The target is the putative regulatory protein E7454_04635 from Eubacteriales.

Target sequence: MKLMNIGFGSMIAASRLLAIVTPDSAPIKRLVQEARDRGMLIDASYGHKTKTVLLMDTDHIILSAVAPETLSARWTEGQEGEE

Starting antibody Fv: VH: QVQLQQSGPELVRPGASVKISCKASGYTFTGGEMNWVKQRPGQGLEWIGWIEPEDGDTKYNEKFKGKATLTVDKSSSTAFMQLSSLTSEDSAVYFCATFEDEPFKYWGQGTTVTVSS VL: DIVMTQAAFSNPVTLGTSASISCRSSKSLTDSLGNTMLYWYLQRPGQSPQLLIYRASNRHSGVPDRFSGSGSGTDFALRISRVEAEDVGVYYCGQFLEMPMTFGTGTKLELK

The predicted pose of the binder on its target:
């Protein structure tokens, strides 16, 4: 299992990540709010600008202050070890 | 290598404004927030605020709302901080500093602002 | 706001001996995810601050292993084994758990 740093030392299992999206569209904002209302939102941005919304296969939504391009590169690296 | 080059020292009169620049190189400017920090002689460090270069979004320490205004020019990879209505309490060294995965990872050399009474 | 407390001076130290610098926060810096959001910076004379330790105990790239951070909750320490002349300066702790981010006032390390 490969772990992926999503900022400030918070780690997720790369194999459990479904999607990397940005927080600026209305559908994604609704997803975030719905996750918050259900207690399924994890805020790992520590008051910094949320740059990325992570969709997990457990229905958790995770907020990160790390740029989506950076997380995408880390995700690709995490997948290489699973072959 | 990451480098943050700040503008030179400023000597200004009370009541005036000053604008400090911070030119970034060696990394993707729009990939992370730019922070500003105040250091007064014999005092600690105070966080002023950050700006996100991609969209210009800001967050300020409440103490500095109305005092500091943060802006960016993406085309020149330069962040700016304007300080308004200057008083002797604004005499300090001001730093810009980056975020990557951890805050304040790389720092500019500092800009000294002296407000003559 | 979270208050960070440091003594203004460490006891002067002899080259090659150990120094310890303390930092205390007004509330716990450990979050529900298990991260301790305490950071250490060194400002050498005439220079800008530089990151030494992130998240209480992790050395930043290029920082010598004679620097170590410890502590959890509200009480933290930076230990410098085998102090060298280049270690002279002011050491700041900072907390980044909550906005506004706040720093201690700094502890000056001096040689005898």
């Amino acid at each position: 299992m490969k772990l992926m740093n999503i900022g400030f030392g918070s780690m997720i299992a790369a194999s459990r990540l479904l999607a990397i999206v940005t927080p600026d569209s209305a559908p994604i904002k609704r997803l975030v709010q719905e996750a918050r209302d259900r207690g399924m939102l994890i805020d790992a941005s520590y008051g910094h600008k949320t740059k990325t919304v992570l969709l997990m296969d457990t229905d958790h939504i995770i907020l990160s202050a790390v740029a989506p391009e950076t997380l995408s590169a880390r995700w690709t690296e995490g997948q290489e070890g699973e072959e | 290598q990451v480098q943050l080059q700040q503008s030179g020292p400023e000597l200004v009169r009370p009541g005036a404004s000053v604008k400090i620049s911070c030119k970034a190189s060696g990394y993707t400017f729009t990939g992370g927030e730019m922070n500003w920090v105040k250091q007064r002689p014999g005092q600690g460090l105070e966080w002023i605020g950050w700006i996100e270069p991609e969209d210009g979004d800001t967050k300020y320490n409440e103490k500095f709302k109305g005092k500091a205004t943060l802006t960016v020019d993406k085309s020149s990879s330069t962040a700016f901080m304007q300080l308004s209505s200057l008083t002797s309490e604004d005499s300090a060294v001001y730093f810009c500093a980056t975020f990557e995965d951890e805050p304040f990872k790389y720092w500019g050399q500092g800009t000294t602002v002296t407000v003559s009474s | 706001d979270i208050v960070m407390t440091q003594a203004a001076f460490s006891n002067p130290v002899t080259l090659g001996t150990s120094a310890s610098i303390s930092c205390r926060s007004s509330k716990s810096l450990t979050d529900s995810l298990g991260n301790t959001m305490l950071y250490w910076y060194l400002q050498r004379p005439g220079q800008s601050p530089q990151l030494l330790i992130y998240r209480a105990s992790n050395r930043h790239s290029g920082v010598p292993d004679r620097f170590s951070g410890s502590g959890s909750g509200t009480d933290f320490a930076l230990r410098i084994s085998r102090v060298e002349a280049e270690d002279v300066g002011v050491y700041y702790c900072g907390q980044f758990l909550e906005m506004p981010m706040t720093f201690g006032t700094g502890t000056k390390l001096e040689l005898k």

Nothing here has been measured: every structure and every outcome is a computed prediction.

Our first step makes two mutations, heavy F99Y and light D31N, numbering each chain sequentially. Heavy Phe99, in CDR-H3, rests against the target's Phe8 and Ala65, while light Asp31, in CDR-L1, hydrogen-bonds to its Tyr46. The variant underperforms badly in silico, so the starting design remains the template, our best so far. No reliable pose emerges. The added hydroxyl may suit that nonpolar spot poorly, but either mutation could be responsible.

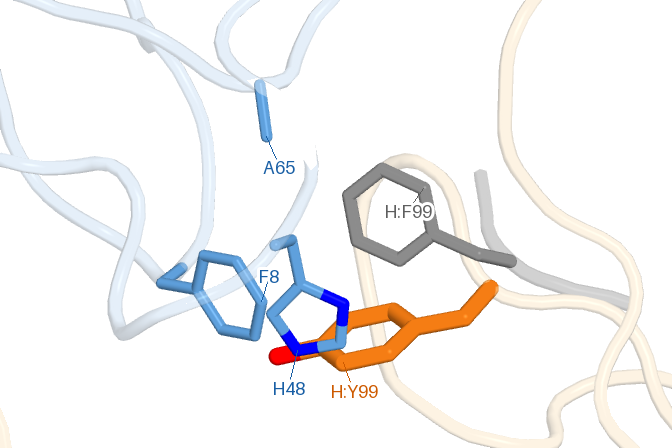
Heavy F99Y laid onto the template's pose, with the old side chain gray, the new one orange, and target Phe8, His48 and Ala65 blue. Only one of the repeated predictions is pictured each time, with dashes for its possible hydrogen bonds; only those that persist from model to model count as bonds in the text.

Next come heavy K105D and light M99Y. Heavy Lys105 has no lasting contact with the target; light Met99, in CDR-L3, lies against target Gly47 and His48. This pair underperforms by a wide margin and cannot be placed with confidence. Perhaps a rigid ring fits poorly where methionine could bend, or the charge reversal disturbs CDR-H3.

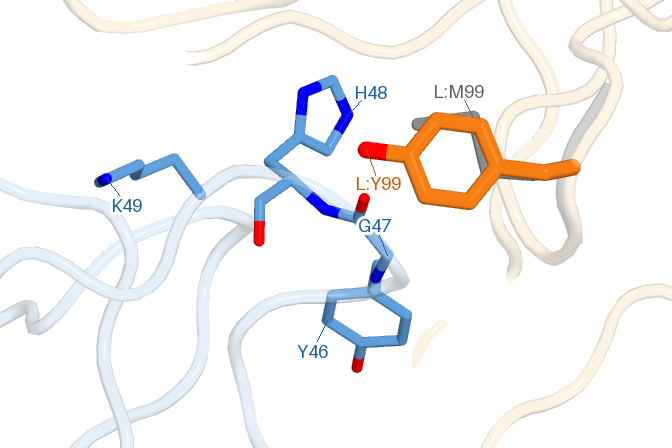
Light M99Y laid onto the template's pose, beside target Gly47 and His48.

Now consider heavy G32N with heavy D57V. Gly32 grazes target Lys51, and Asp57, in CDR-H2, forms a salt bridge with target Lys49. In silico it is a draw, and the template stays. Valine gives up the bridge, and heavy Thr30 loses its backbone hydrogen bond to Lys51, so both interactions appear dispensable here.

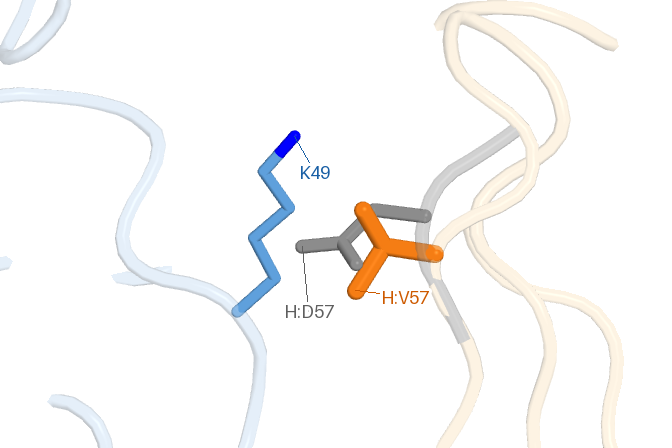
Heavy D57V next to target Lys49.

The following step pairs heavy W50D with light M101A. The tryptophan covers target His48 and Lys49, and the methionine also leans on His48. The result underperforms the template, with no dependable pose. Both mutations shrink the side chains around that histidine, which probably leaves it poorly supported.

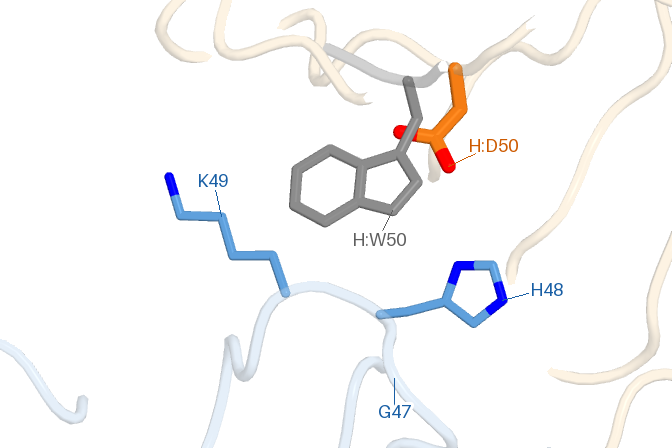
Heavy W50D with target Gly47, His48 and Lys49.

What about heavy D55N and heavy F99V? Asp55 also forms a salt bridge with target Lys49, and Phe99 sits on target Phe8 and Ala65. The variant performs about level with the template and is not kept. The bridge goes, as does a hydrogen bond from light Arg55 to the target backbone, but valine packs against Phe8 and His48. Heavy position 99 may need a nonpolar side chain more than it needs a ring.

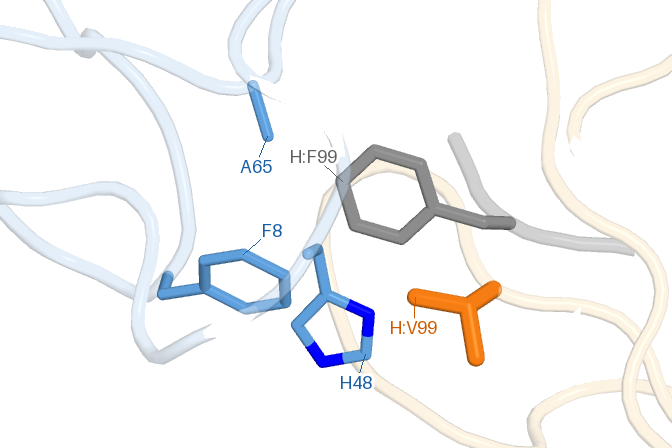
Heavy F99V among target Phe8, His48 and Ala65.

We turn to heavy E102G and light N35A. The glutamate only brushes target Phe8 and Gly9, whereas the asparagine hydrogen-bonds to target Ser10 and Tyr46. Computed performance hardly moves, and the template stands. Yet the asparagine's bonds vanish, heavy Thr30 releases target Lys51, and heavy Asp101 loses its links to target Phe8 and Arg74. The contacts do not explain why this costs so little.

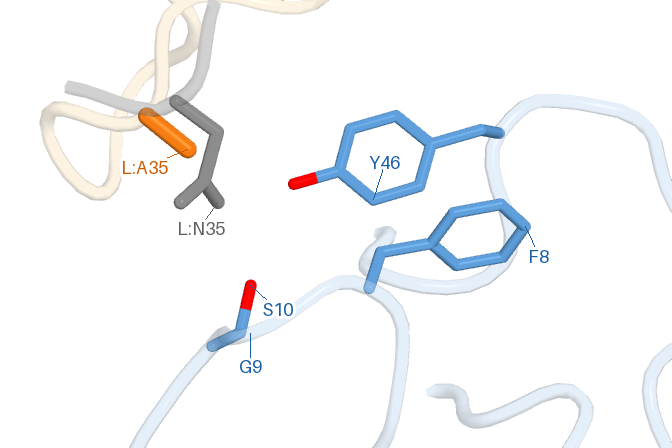
Light N35A near target Ser10 and Tyr46.

Heavy D55S then arrives with light L33I. Asp55 pairs with target Lys49, and Leu33, in CDR-L1, meets target Ile42. We get a tie in silico, so neither mutation is carried forward. Serine drops the salt bridge, isoleucine keeps the Ile42 contact, and the backbone of heavy Gly32 gains a bond to target Lys51. One aliphatic side chain seems to stand in for another.

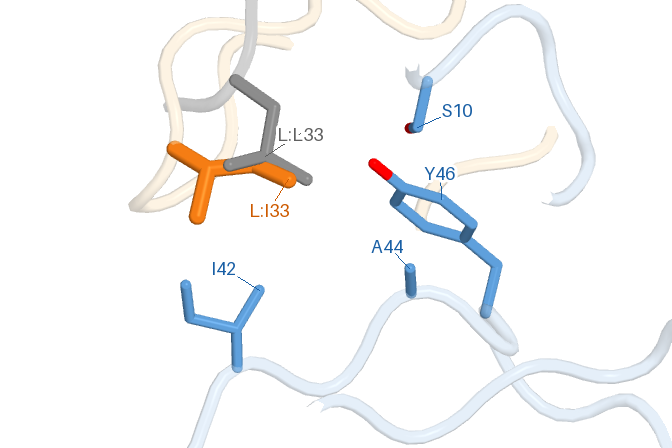
Light L33I with target Ser10, Ile42, Ala44 and Tyr46.

Take heavy E33Q together with light F96M. Glu33, in CDR-H1, touches and hydrogen-bonds to target His48; Phe96 scarcely reaches target Tyr46. This variant outperforms the template in silico and replaces it. The glutamine lies against target His48 and Lys49 and bonds to the Lys49 backbone, while the methionine stays peripheral. Heavy Phe99 now reaches His48, though heavy Gly31 loses its bond to target Lys51. Unlike a carboxylate, an amide can donate a hydrogen bond, which may be the advantage, but the two mutations are not separated here.

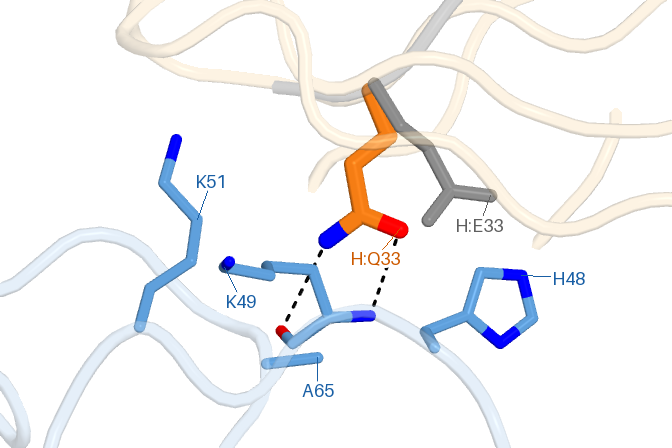
Heavy E33Q among target His48, Lys49, Lys51 and Ala65.

On this template, the next step makes heavy Q33E and light L33N, changing the glutamine bonded to target Lys49 and the leucine on target Ile42. It underperforms. Glutamate returns to its His48 bond, asparagine leaves Ile42, and hydrogen bonds to target Gly47 and Ser10 disappear elsewhere. Losing the heavy-chain amide, the light-chain hydrophobic contact, or both could account for it.

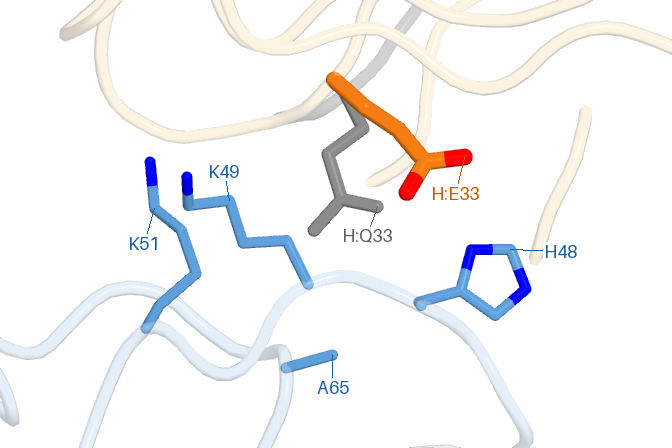
Heavy Q33E beside target His48 and Lys49.

Now we have heavy E52K and heavy E100Q. Glu52 lies along target Lys49 and forms a salt bridge with Lys51; Glu100 skims target Ala65 and Val66. In silico, the pair underperforms severely and yields no trustworthy pose. A positive charge placed between two target lysines would plausibly be repelled, although E100Q may contribute.

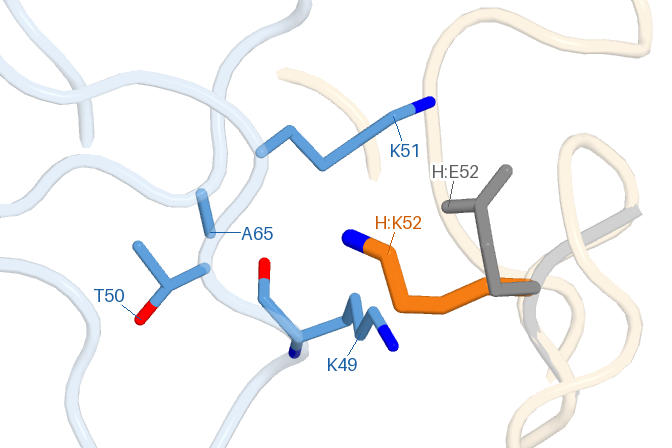
Heavy E52K laid onto the template's pose, near target Lys49 and Lys51.

Heavy F99Y appears next with light L33Q. In this template, Phe99 contacts target Phe8, His48 and Ala65, and Leu33 contacts target Ile42. The variant greatly underperforms, and its placement is uncertain. Tyrosine has now featured in two steep declines where valine was tolerated, suggesting little room for its hydroxyl. A polar glutamine facing Ile42 may add to the damage.

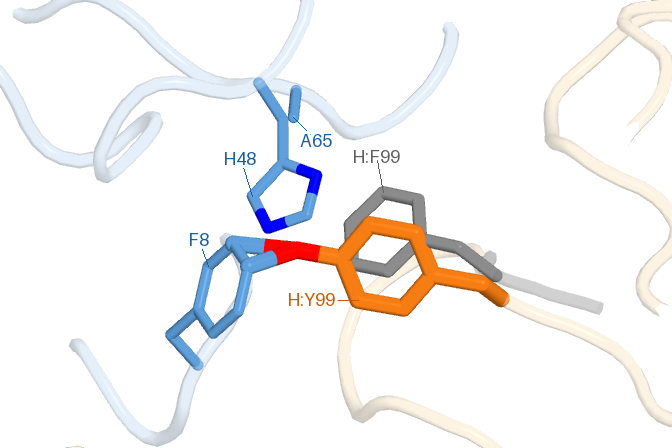
Heavy F99Y with target Phe8, His48 and Ala65.

Another step introduces two leucines, heavy G31L and light M37L. Gly31 makes only glancing contact with target Lys51 and Ala67, while Met37 sits against target Phe8 and Tyr46. The design outperforms by a large margin in silico, and both mutations join the template. Heavy Leu31 reaches target Ala67 and Glu69, and light Leu37 keeps the methionine's partners. New hydrogen bonds link heavy Gln33 to the target's Ala65 backbone, heavy Asn35 to its His48, and light Tyr39 to its Phe8 backbone, though a few other contacts fade. Filling the space beside the glycine is an attractive explanation, but the light-chain leucine may also help the interface settle.

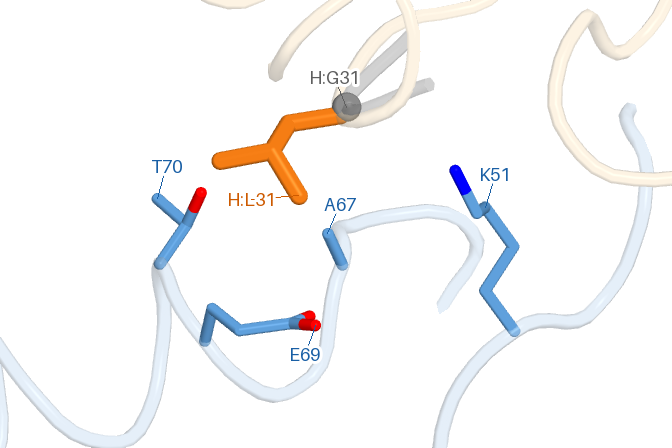
Heavy G31L with target Lys51, Ala67, Glu69 and Thr70.

From there come heavy L31K and light M99Q. The leucine rests on target Ala67 and Glu69, the methionine on target Gly47 and His48. Together they underperform the template. Lysine keeps Ala67 but forms no salt bridge with Glu69, and glutamine bonds to the Gly47 backbone while letting go of His48. The polar replacements apparently fail to repay the lost packing.

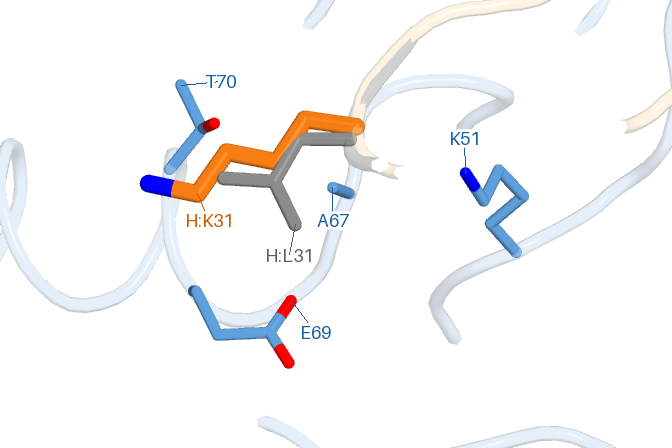
Heavy L31K near target Ala67 and Glu69.

Heavy W50D is then combined with light M99S. Here Trp50 bonds to the target's Gly47 backbone and covers His48 and Lys49, while Met99 touches Gly47 and His48. This step underperforms sharply in silico, without a credible pose. As with the earlier W50D pair, removing bulk around His48 is the likely cause, though neither pair isolates the tryptophan.

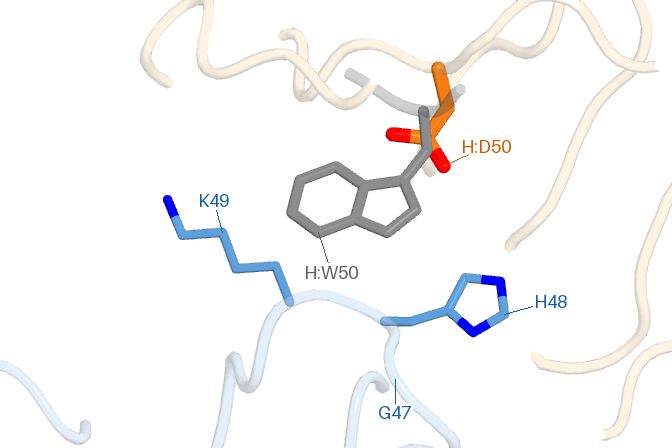
Heavy W50D beside target Gly47, His48 and Lys49.

Light L33F comes alone, replacing the leucine on target Ile42. It outperforms the template in silico and is kept. Phenylalanine holds Ile42 and extends to target Ser10. Nearby, light Asp31 regains its packing against target Tyr46 and light Asn35 bonds to the target's Gly9 backbone, while light Tyr39, Tyr54 and Arg55 surrender some contacts. The credit belongs to this one mutation, probably because the broader ring covers more of the target surface.

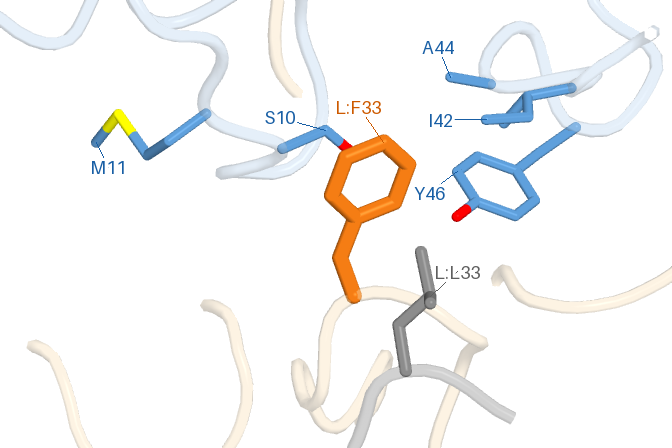
Light L33F, with the previous binder laid onto the new pose, near target Ser10 and Ile42.

That makes this the best design overall. It carries heavy G31L and E33Q with light L33F, M37L and F96M, far outperforms the start in silico, and has a confidently predicted interface.

Final sequence: VH: QVQLQQSGPELVRPGASVKISCKASGYTFTLGQMNWVKQRPGQGLEWIGWIEPEDGDTKYNEKFKGKATLTVDKSSSTAFMQLSSLTSEDSAVYFCATFEDEPFKYWGQGTTVTVSS VL: DIVMTQAAFSNPVTLGTSASISCRSSKSLTDSFGNTLLYWYLQRPGQSPQLLIYRASNRHSGVPDRFSGSGSGTDFALRISRVEAEDVGVYYCGQMLEMPMTFGTGTKLELK

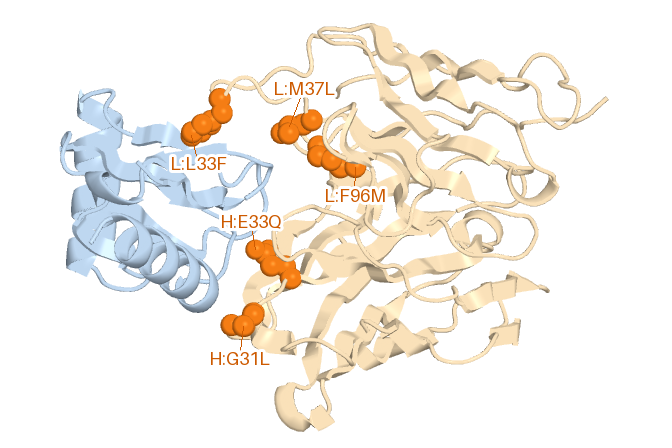
The whole final complex, with the target pale blue, the binder pale orange, and side chains that differ from the start as orange spheres.

So what does this target want from a binder? The predictions favor substantial side chains around its Gly47 to Lys49 loop: tryptophan at heavy 50 and methionines at light 99 and 101, with glutamine at heavy 33 bonding to the target backbone. They favor nonpolar residues against target Phe8, at heavy 99 and light 37, a leucine at heavy 31 reaching target Ala67, and phenylalanine at light 33 over target Ile42. Among the acids facing the target's lysines, heavy Glu52 looks worth keeping, whereas heavy Asp55 or Asp57 can apparently be spared.

The cautions all come from paired mutations and are correspondingly less certain. The predictions discourage tyrosine at position 99 of either chain, a positive charge at heavy 52, small or polar replacements for the residues enclosing target His48, and polar side chains at heavy 31 or light 33.